Mutations in a nanobody designed against ribosomal protein uL10

The target is uL10, a protein of the large ribosomal subunit, from Gammaproteobacteria. The site considered here is a helix near its N-terminus, with neighboring parts of another helix, a strand and a loop.

Target sequence: MGLNLTSKQEIVAEIADVASKAYSLVAAEYHGLTVAHLTQLHARARENGVYLRVVKNTLARRALADTEFKAAEEKLVGPLVLAFSMEYPGAAARLWRDFFKENDKISTDIVKFVSISGEVLAGSEFERVAKLPTKEEGISMLMSCMLAPVAKLARTLDAVRQSKEAA

Starting nanobody: QVQLQESGGGLVQPGGSLRLSCAASGSTSSIFRMGWYRQDPGKGRELVALIASSGYIAYAGSVKGRFTISRDNAKNTVYLEMSSLKPEDTAVYYCNAGVLYGYPYRSSFWGQGTQVTVSS

Predicted starting complex, target first:
């Protein structure tokens, strides 16, 4: 009640800790989502190692400033829900992919950006990030042998990062 | 399951200094922040200072420049160095640890409090 400053600082501390440990970040608009949609998303996030939170952008910018998501600060515009992948790089992207499959009337355009490996990608790239393997899937694919789509995707993501840095 | 043990409170004259300590034990690996709160009679607890596992530090405006929070990770202990103490700093000071259990589950744990009295 009389702890508004306290709450803001505690939120920044929590998000900074999450961001320091996360593999990736997916940000989406939540304005057009119902309470039922948000409840579904939170339940699925709990099940899939995703930290999901609506946070005021000024607090998010403070929290991300000293993390690999620093470049995402400039993309924090409008009312956003943040999803951090805590267990493998594609977790948050898969959360949104599965949400859109279950709620086909909701446009995927609400995903505004994805940040991974120090890069900030267009929101539409979440579908490609969702295809990144878990640790277990990656080991299984290597043991199955041969050239994998994952290797192409990883090289594509690295190439995008390199061309962004060269520009 | 985090236990917090506070120490270092007491009576001090205005302008004096104290050092509060808060030792954490139990399941400390899930702690994402530790901090000091104080409670005036008849009011809720207010944040004095916090330190996050990320290194983020925050202070209440009323203590900025006078108090310093620090952490000794080897001892799982957080310190509050209080200097230039004023009568209005008189309060019960509580240590708090914020814990995240398997995202997004969160809890906090409180110490028993230590009295700081600044009086002539």
């Amino acid at each position: 009640m009389g702890l508004n400053l306290t709450s803001k600082q505690e939120i920044v501390a929590e998000i900074a800790d999450v961001a320091s440990k996360a593999y990736s970040l997916v940000a989406a608009e939540y304005h057009g989502l119902t309470v039922a949609h948000l409840t579904q998303l939170h339940a699925r996030a709990r099940e899939n190692g995703v930290y999901l939170r609506v946070v005021k952008n000024t607090l998010a910018r403070r929290a991300l400033a000293d993390t690999e998501f620093k470049a995402a600060e400039e993309k924090l515009v409008g009312p956003l829900v943040l999803a951090f992948s805590m267990e493998y790089p594609g977790a948050a992207a898969r959360l949104w992919r599965d949400f859109f499959k279950e709620n086909d009337k909701i446009s995927t355009d609400i995903v505004k950006f994805v940040s991974i490996s120090g890069e900030v990608l267009a929101g539409s790239e979440f579908e490609r990030v969702a295809k990144l393997p878990t640790k277990e899937e990656g080991i299984s694919m290597l043991m199955s042998c041969m050239l994998a789509p994952v290797a192409k995707l990883a090289r594509t993501l690295d190439a995008v990062r390199q061309s962004k840095e060269a520009a | 399951q985090v236990q917090l043990q506070e120490s270092g409170g007491g009576l001090v004259q205005p302008g004096g200094s104290l050092r509060l300590s808060c030792a954490a034990s139990g399941s400390t690996s899930s702690i994402f922040r530790m901090g000091w709160y104080r409670q005036d009679p008849g009011k809720g607890r207010e944040l004095v200072a916090l330190i996050a596992s990320s290194g983020y530090i925050a202070y209440a405006g009323s203590v900025k420049g006078r108090f310093t929070i620090s952490r000794d990770n080897a001892k799982n202990t957080v310190y509050l160095e209080m200097s230039s103490l004023k009568p209005e700093d008189t309060a019960v000071y509580y240590c708090n640890a914020g814990v995240l259990y398997g995202y997004p589950y969160r809890s906090s744990f409180w110490g028993q409090g230590t009295q700081v009295t600044v009086s002539s």

Nothing here is measured in a laboratory: every structure and effect is a computational prediction. Residues are numbered sequentially along each chain, not by an antibody scheme. All mutations are in the nanobody, and each mutant is compared with the baseline, the best design so far. The first baseline is the starting nanobody, which cannot be placed reliably on the target.

1. A52→S + A58→N, both in CDR2, is predicted to diminish binding. Two alanines become polar residues capable of hydrogen bonding, but neither design has a dependable position on the target, so contacts cannot explain the loss.

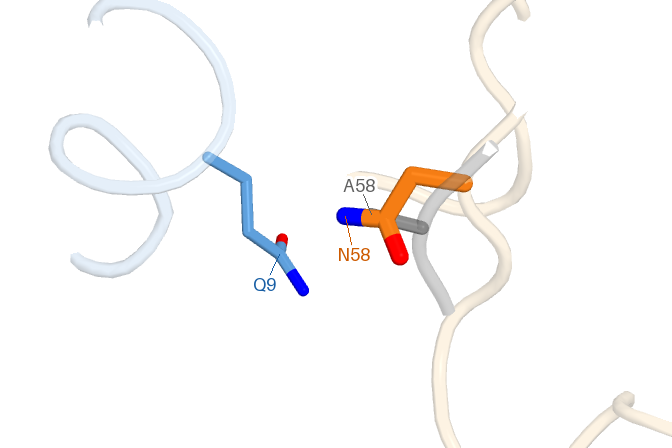
A58→N is shown with target Q9, with the old side chain in gray, the new one in orange and the target residue in blue. Here and below, any dashes link polar atoms that lie close in one sampled model; the text follows the consensus of the predictions, so the two can differ.

2. With L50→Y + P104→V, predicted binding diminishes. CDR2 gains an aromatic ring, and CDR3 trades a rigid proline for a branched side chain. The complex remains too uncertain to show why this hurts.

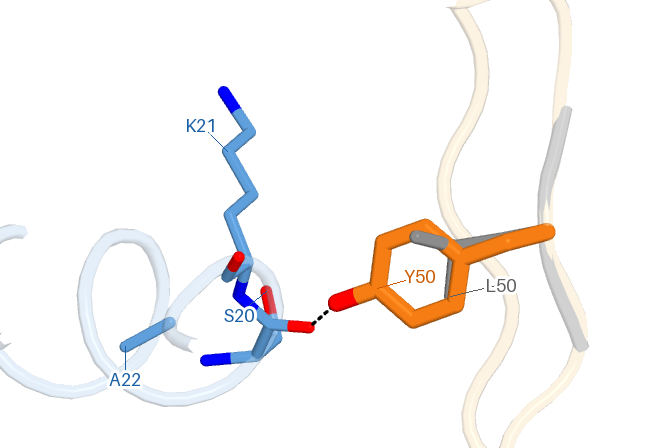
L50→Y appears with target S20, K21 and A22, with the old binder overlaid on the new pose.

3. A58→Q + Y105→Q is also predicted to diminish binding. Glutamine lengthens the side chain in CDR2 and replaces a ring in CDR3, but no trustworthy contacts are available before or after.

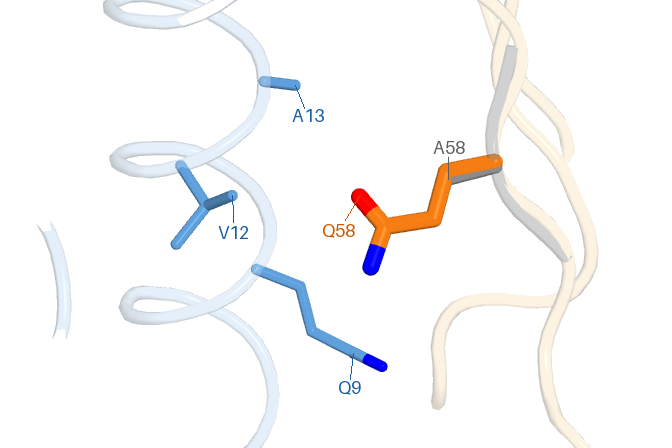
A58→Q is drawn with target Q9, V12 and A13, with the old binder overlaid on the new pose.

4. R33→E + A58→R diminishes computed binding. The pair reverses a charge in CDR1 and adds a positive one in CDR2. The binding mode is still unresolved, and the starting nanobody remains the baseline.

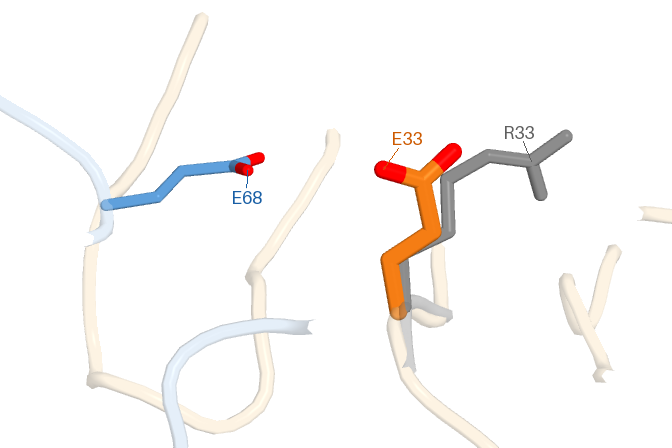
R33→E is shown with target E68, with the old binder superimposed on the new pose.

5. A58→D + P104→Y is predicted to boost binding. The nanobody now takes a defined position: D58 in CDR2 lies against target Q9 and hydrogen-bonds to it, while Y104 in CDR3 rests on target R46. A carboxylate can accept a hydrogen bond from glutamine, and an aromatic ring offers arginine a broad, flat surface, so either mutation could contribute. Both enter the baseline.

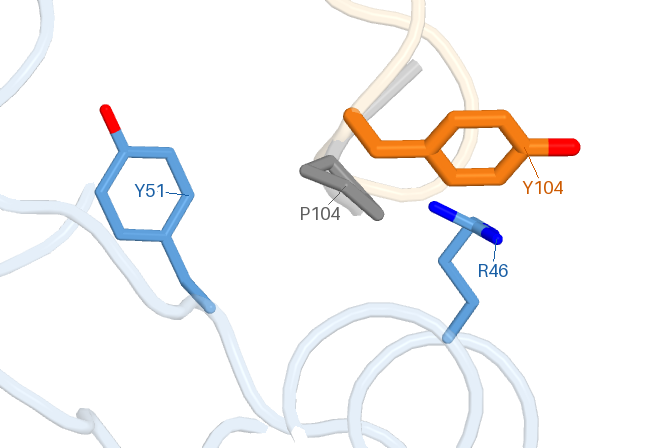
P104→Y is shown with target R46 and Y51.

6. For S54→G + L100→R, the prediction is sharply diminished binding. In the baseline, S54 in CDR2 touches target D17 and L100 in CDR3 leans on target E14; the mutant has no reliable placement. Glycine may loosen CDR2, or arginine may fit poorly in the leucine's space despite the acidic residues nearby.

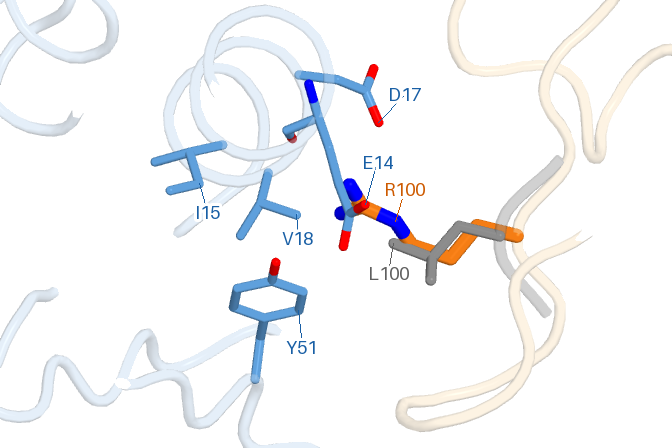
L100→R is overlaid on the earlier design's pose, with target E14, I15, D17, V18 and Y51.

7. L100→R + Y105→R, both in CDR3, is expected to diminish binding. The leucine that meets target E14 is replaced again, along with a tyrosine that has no consistent target contact, and the complex becomes uncertain. Adding positive charge near an acidic helix does not appear to be enough to improve the fit.

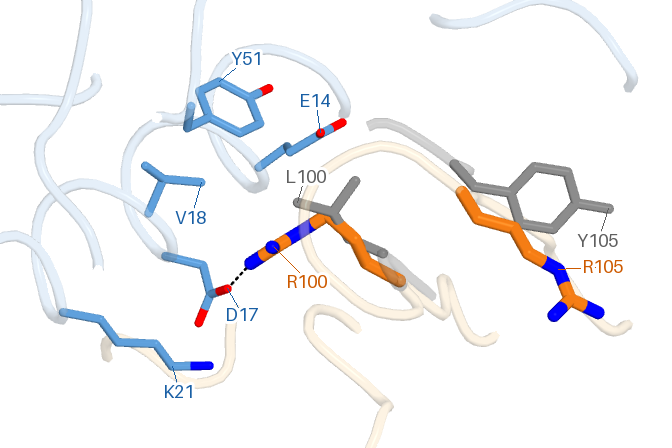
L100→R + Y105→R is drawn with target E14, D17, V18, K21 and Y51.

8. R33→L + S108→D is predicted to diminish binding greatly. Baseline R33 in CDR1 lies across target E10 and A13 and forms a salt bridge with E10, whereas S108 in CDR3 makes no lasting contact. Leucine cannot supply that charge pair, which may explain why the mutant loses its defined position, although the new aspartate could also contribute.

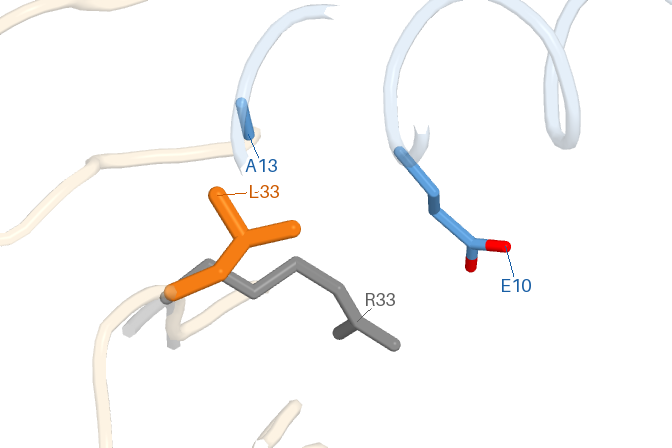
R33→L is superimposed on the earlier design's pose, with target E10 and A13.

9. After Y56→H + R106→W, modelled binding diminishes steeply. Y56 in CDR2 covers target V12, A13 and A16 in the baseline, a nonpolar patch suited to its ring. R106 in CDR3 lies against target E14 and forms a salt bridge with it, though it also sits near the positive target R53. Histidine offers less nonpolar surface, and tryptophan removes the salt bridge along with any repulsion. Either could account for the mutant's unresolved binding mode.

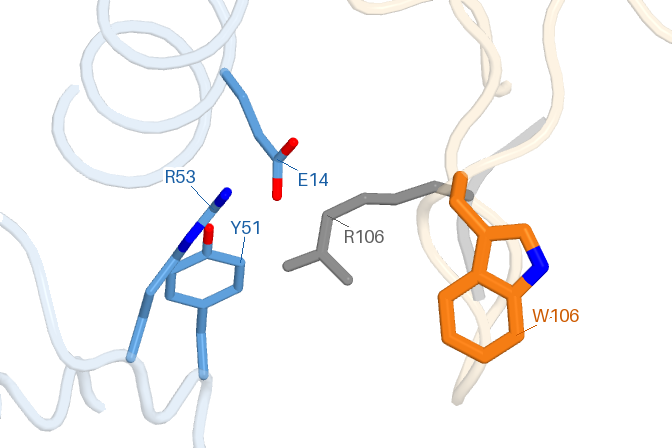
R106→W is overlaid on the earlier design's pose, with target E14, Y51 and R53.

10. D58→A + S107→G is predicted to boost binding substantially. The restored alanine in CDR2 still touches target Q9 but gives up the hydrogen bond, and CDR3 position 107 has no persistent target contact as either serine or glycine. Elsewhere, nanobody L50 gains contact with target E10. These contacts do not fully explain so large a gain. Glycine may let CDR3 settle differently, or removing the aspartate may ease the approach to an acidic helix. Both mutations are kept, so the baseline now differs from the start by Y104 and G107.

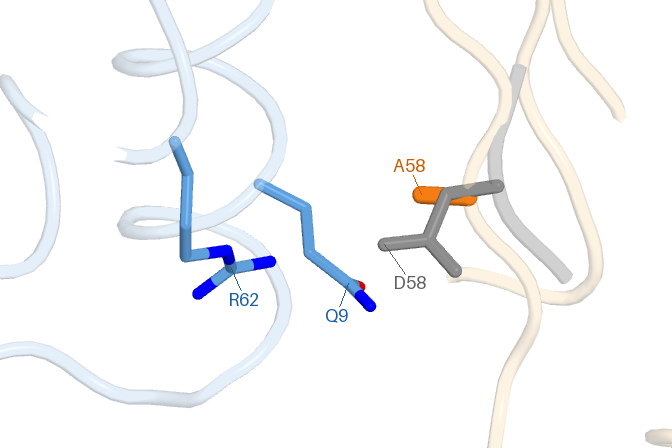
D58→A is shown with target Q9 and R62.

11. S54→G + L100→R, repeated on the new baseline, is again predicted to diminish binding sharply. Here nanobody S54 rests on target A16, and L100 still meets target E14. The mutant cannot be positioned with confidence. The pair is thus unfavorable in both backgrounds, though each mutation's share is unknown.

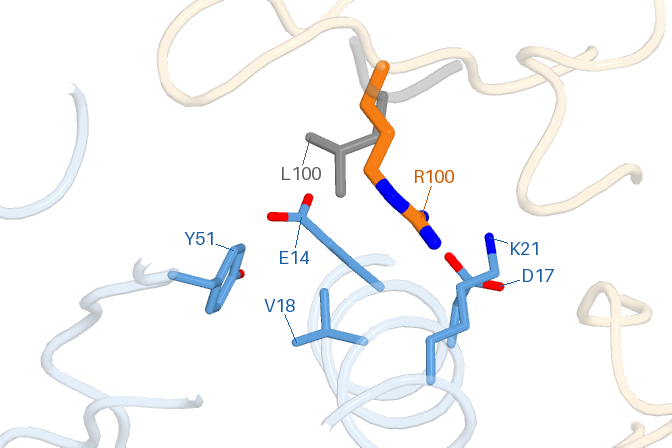
L100→R is superimposed on the earlier design's pose, with target E14, D17, V18, K21 and Y51.

12. S54→Y + R106→I strongly diminishes predicted binding, and the complex loses definition. Tyrosine may be too bulky where the small CDR2 serine meets target A16. Isoleucine in CDR3, like tryptophan before it, cannot maintain the salt bridge to target E14.

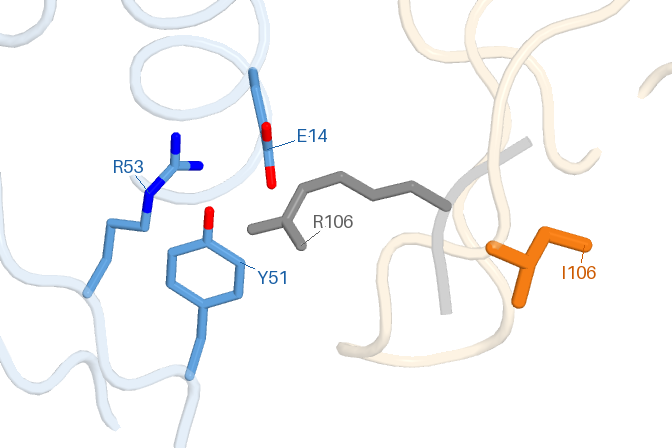
R106→I appears with target E14, Y51 and R53.

13. With R33→L + Y104→V, binding is predicted to diminish markedly. The mutant gives up both the CDR1 arginine that pairs with target E10 and the CDR3 ring that lies on target R46, and no dependable arrangement remains. Smaller aliphatic side chains are plausibly poor partners for these charged target residues.

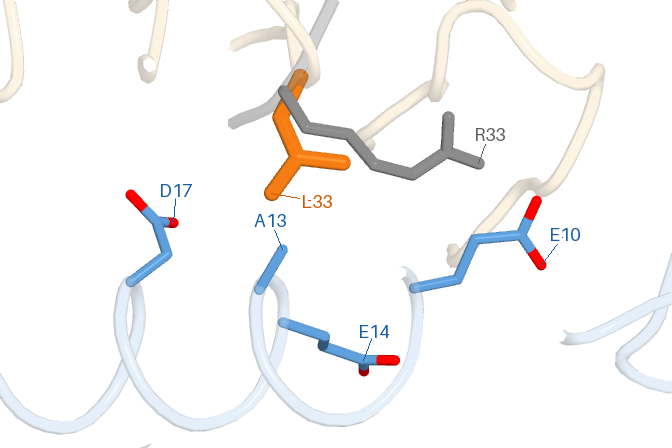
R33→L is drawn with target E10, A13, E14 and D17.

14. Y56→W + Y103→N is expected to diminish binding severely. In the baseline, Y56 in CDR2 sits on target V12 and A13, and Y103 in CDR3 lies against target Y51 and M86. The mutant's placement is uncertain. Tryptophan may crowd the helix, while asparagine would offer little to an aromatic and sulfur-containing surface.

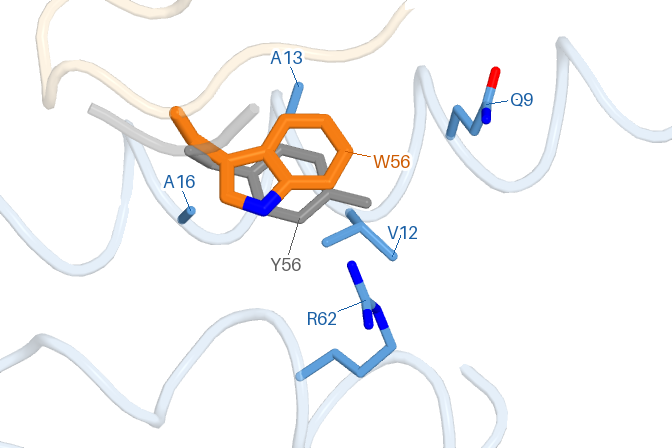
Y56→W is shown with target Q9, V12, A13, A16 and R62.

15. L50→M + Y104→E diminishes computed binding by a wide margin, although the complex stays defined. M50 in CDR2 keeps the leucine's contact with target Q9 but loses that with E10. E104 in CDR3 remains against target R46 and adds a salt bridge to it. The new charge pair apparently cannot offset the loss of the ring, the leucine's fit or both, perhaps because burying charged groups costs them their contact with water. The baseline is unchanged.

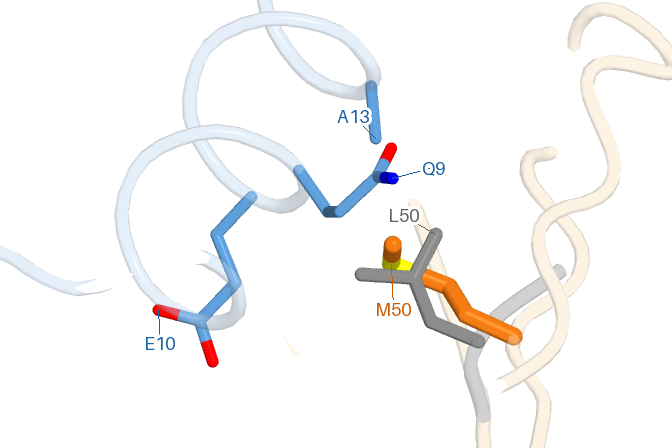
L50→M appears with target Q9, E10 and A13.

16. F32→Y + Y103→W is predicted to boost binding. Y32 in CDR1 retains the phenylalanine's contacts with target A13, E14 and D17 and adds a hydrogen bond to E14, as its new hydroxyl would allow. W103 in CDR3 stays on target Y51 and M86, and its larger ring system also reaches V18 and K21. Each mutation extends an existing interaction, so the gain cannot be assigned to one alone. Both are kept.

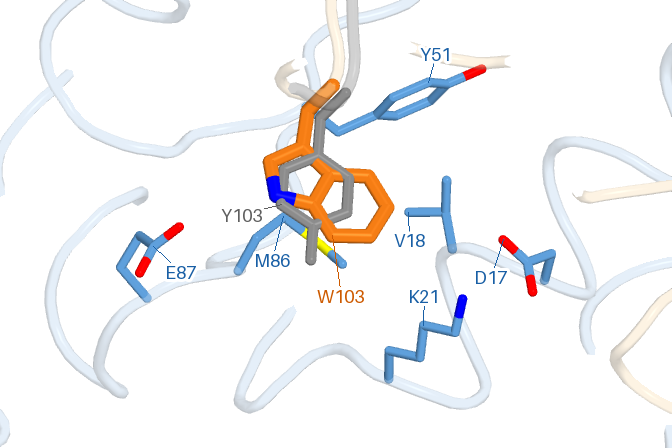
Y103→W is drawn with target D17, V18, K21, Y51, M86 and E87.

Mutant 16 is the best design overall, carrying F32→Y + Y103→W + P104→Y + S107→G relative to the start. Its predicted binding is far better than that of the starting nanobody, and its interface is modelled with moderate confidence.

Final nanobody: QVQLQESGGGLVQPGGSLRLSCAASGSTSSIYRMGWYRQDPGKGRELVALIASSGYIAYAGSVKGRFTISRDNAKNTVYLEMSSLKPEDTAVYYCNAGVLYGWYYRGSFWGQGTQVTVSS

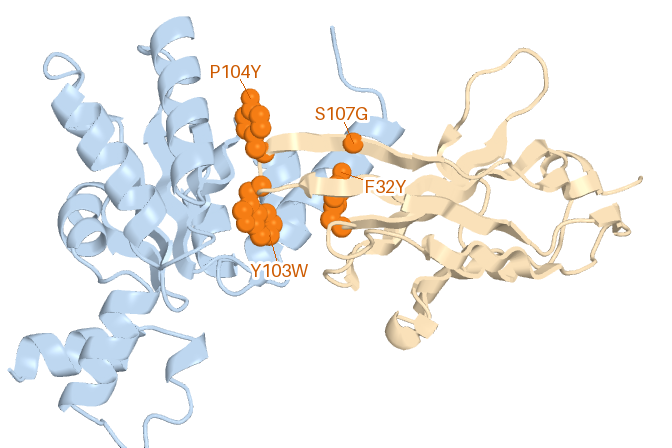
The whole final complex is shown with the target in pale blue, the nanobody in pale orange and the side chains that differ from the start as orange spheres.

The predictions favor a binder that matches both the acidic and the nonpolar parts of the target's N-terminal helix. Nanobody arginines at 33 and 106 pair with target E10 and E14, respectively, supported by hydrogen bonds from framework Y37 to E10 and from CDR1 Y32 to E14. Nanobody Y56 covers target V12 and A13, the small A52, S54 and A58 sit close against the helix, and L47 and L50 together cover target T6, Q9 and E10.

In CDR3, the favored side chains are large and mostly nonpolar: tryptophan at 103 for the patch formed by target V18, K21, Y51 and M86, tyrosine at 104 against target R46, and leucine at 100, which meets target Y51 in the final complex. Glycine at 107 accompanies a large predicted gain without a steady contact of its own.

The predictions disfavor replacing nanobody R33 or R106 with hydrophobic residues, placing arginine at 100, exchanging S54 or Y56 for the smaller or larger residues tried, and giving up the rings at 103 and 104, even where a salt bridge results. Because every mutant carries two mutations, these preferences are inferences from pairs.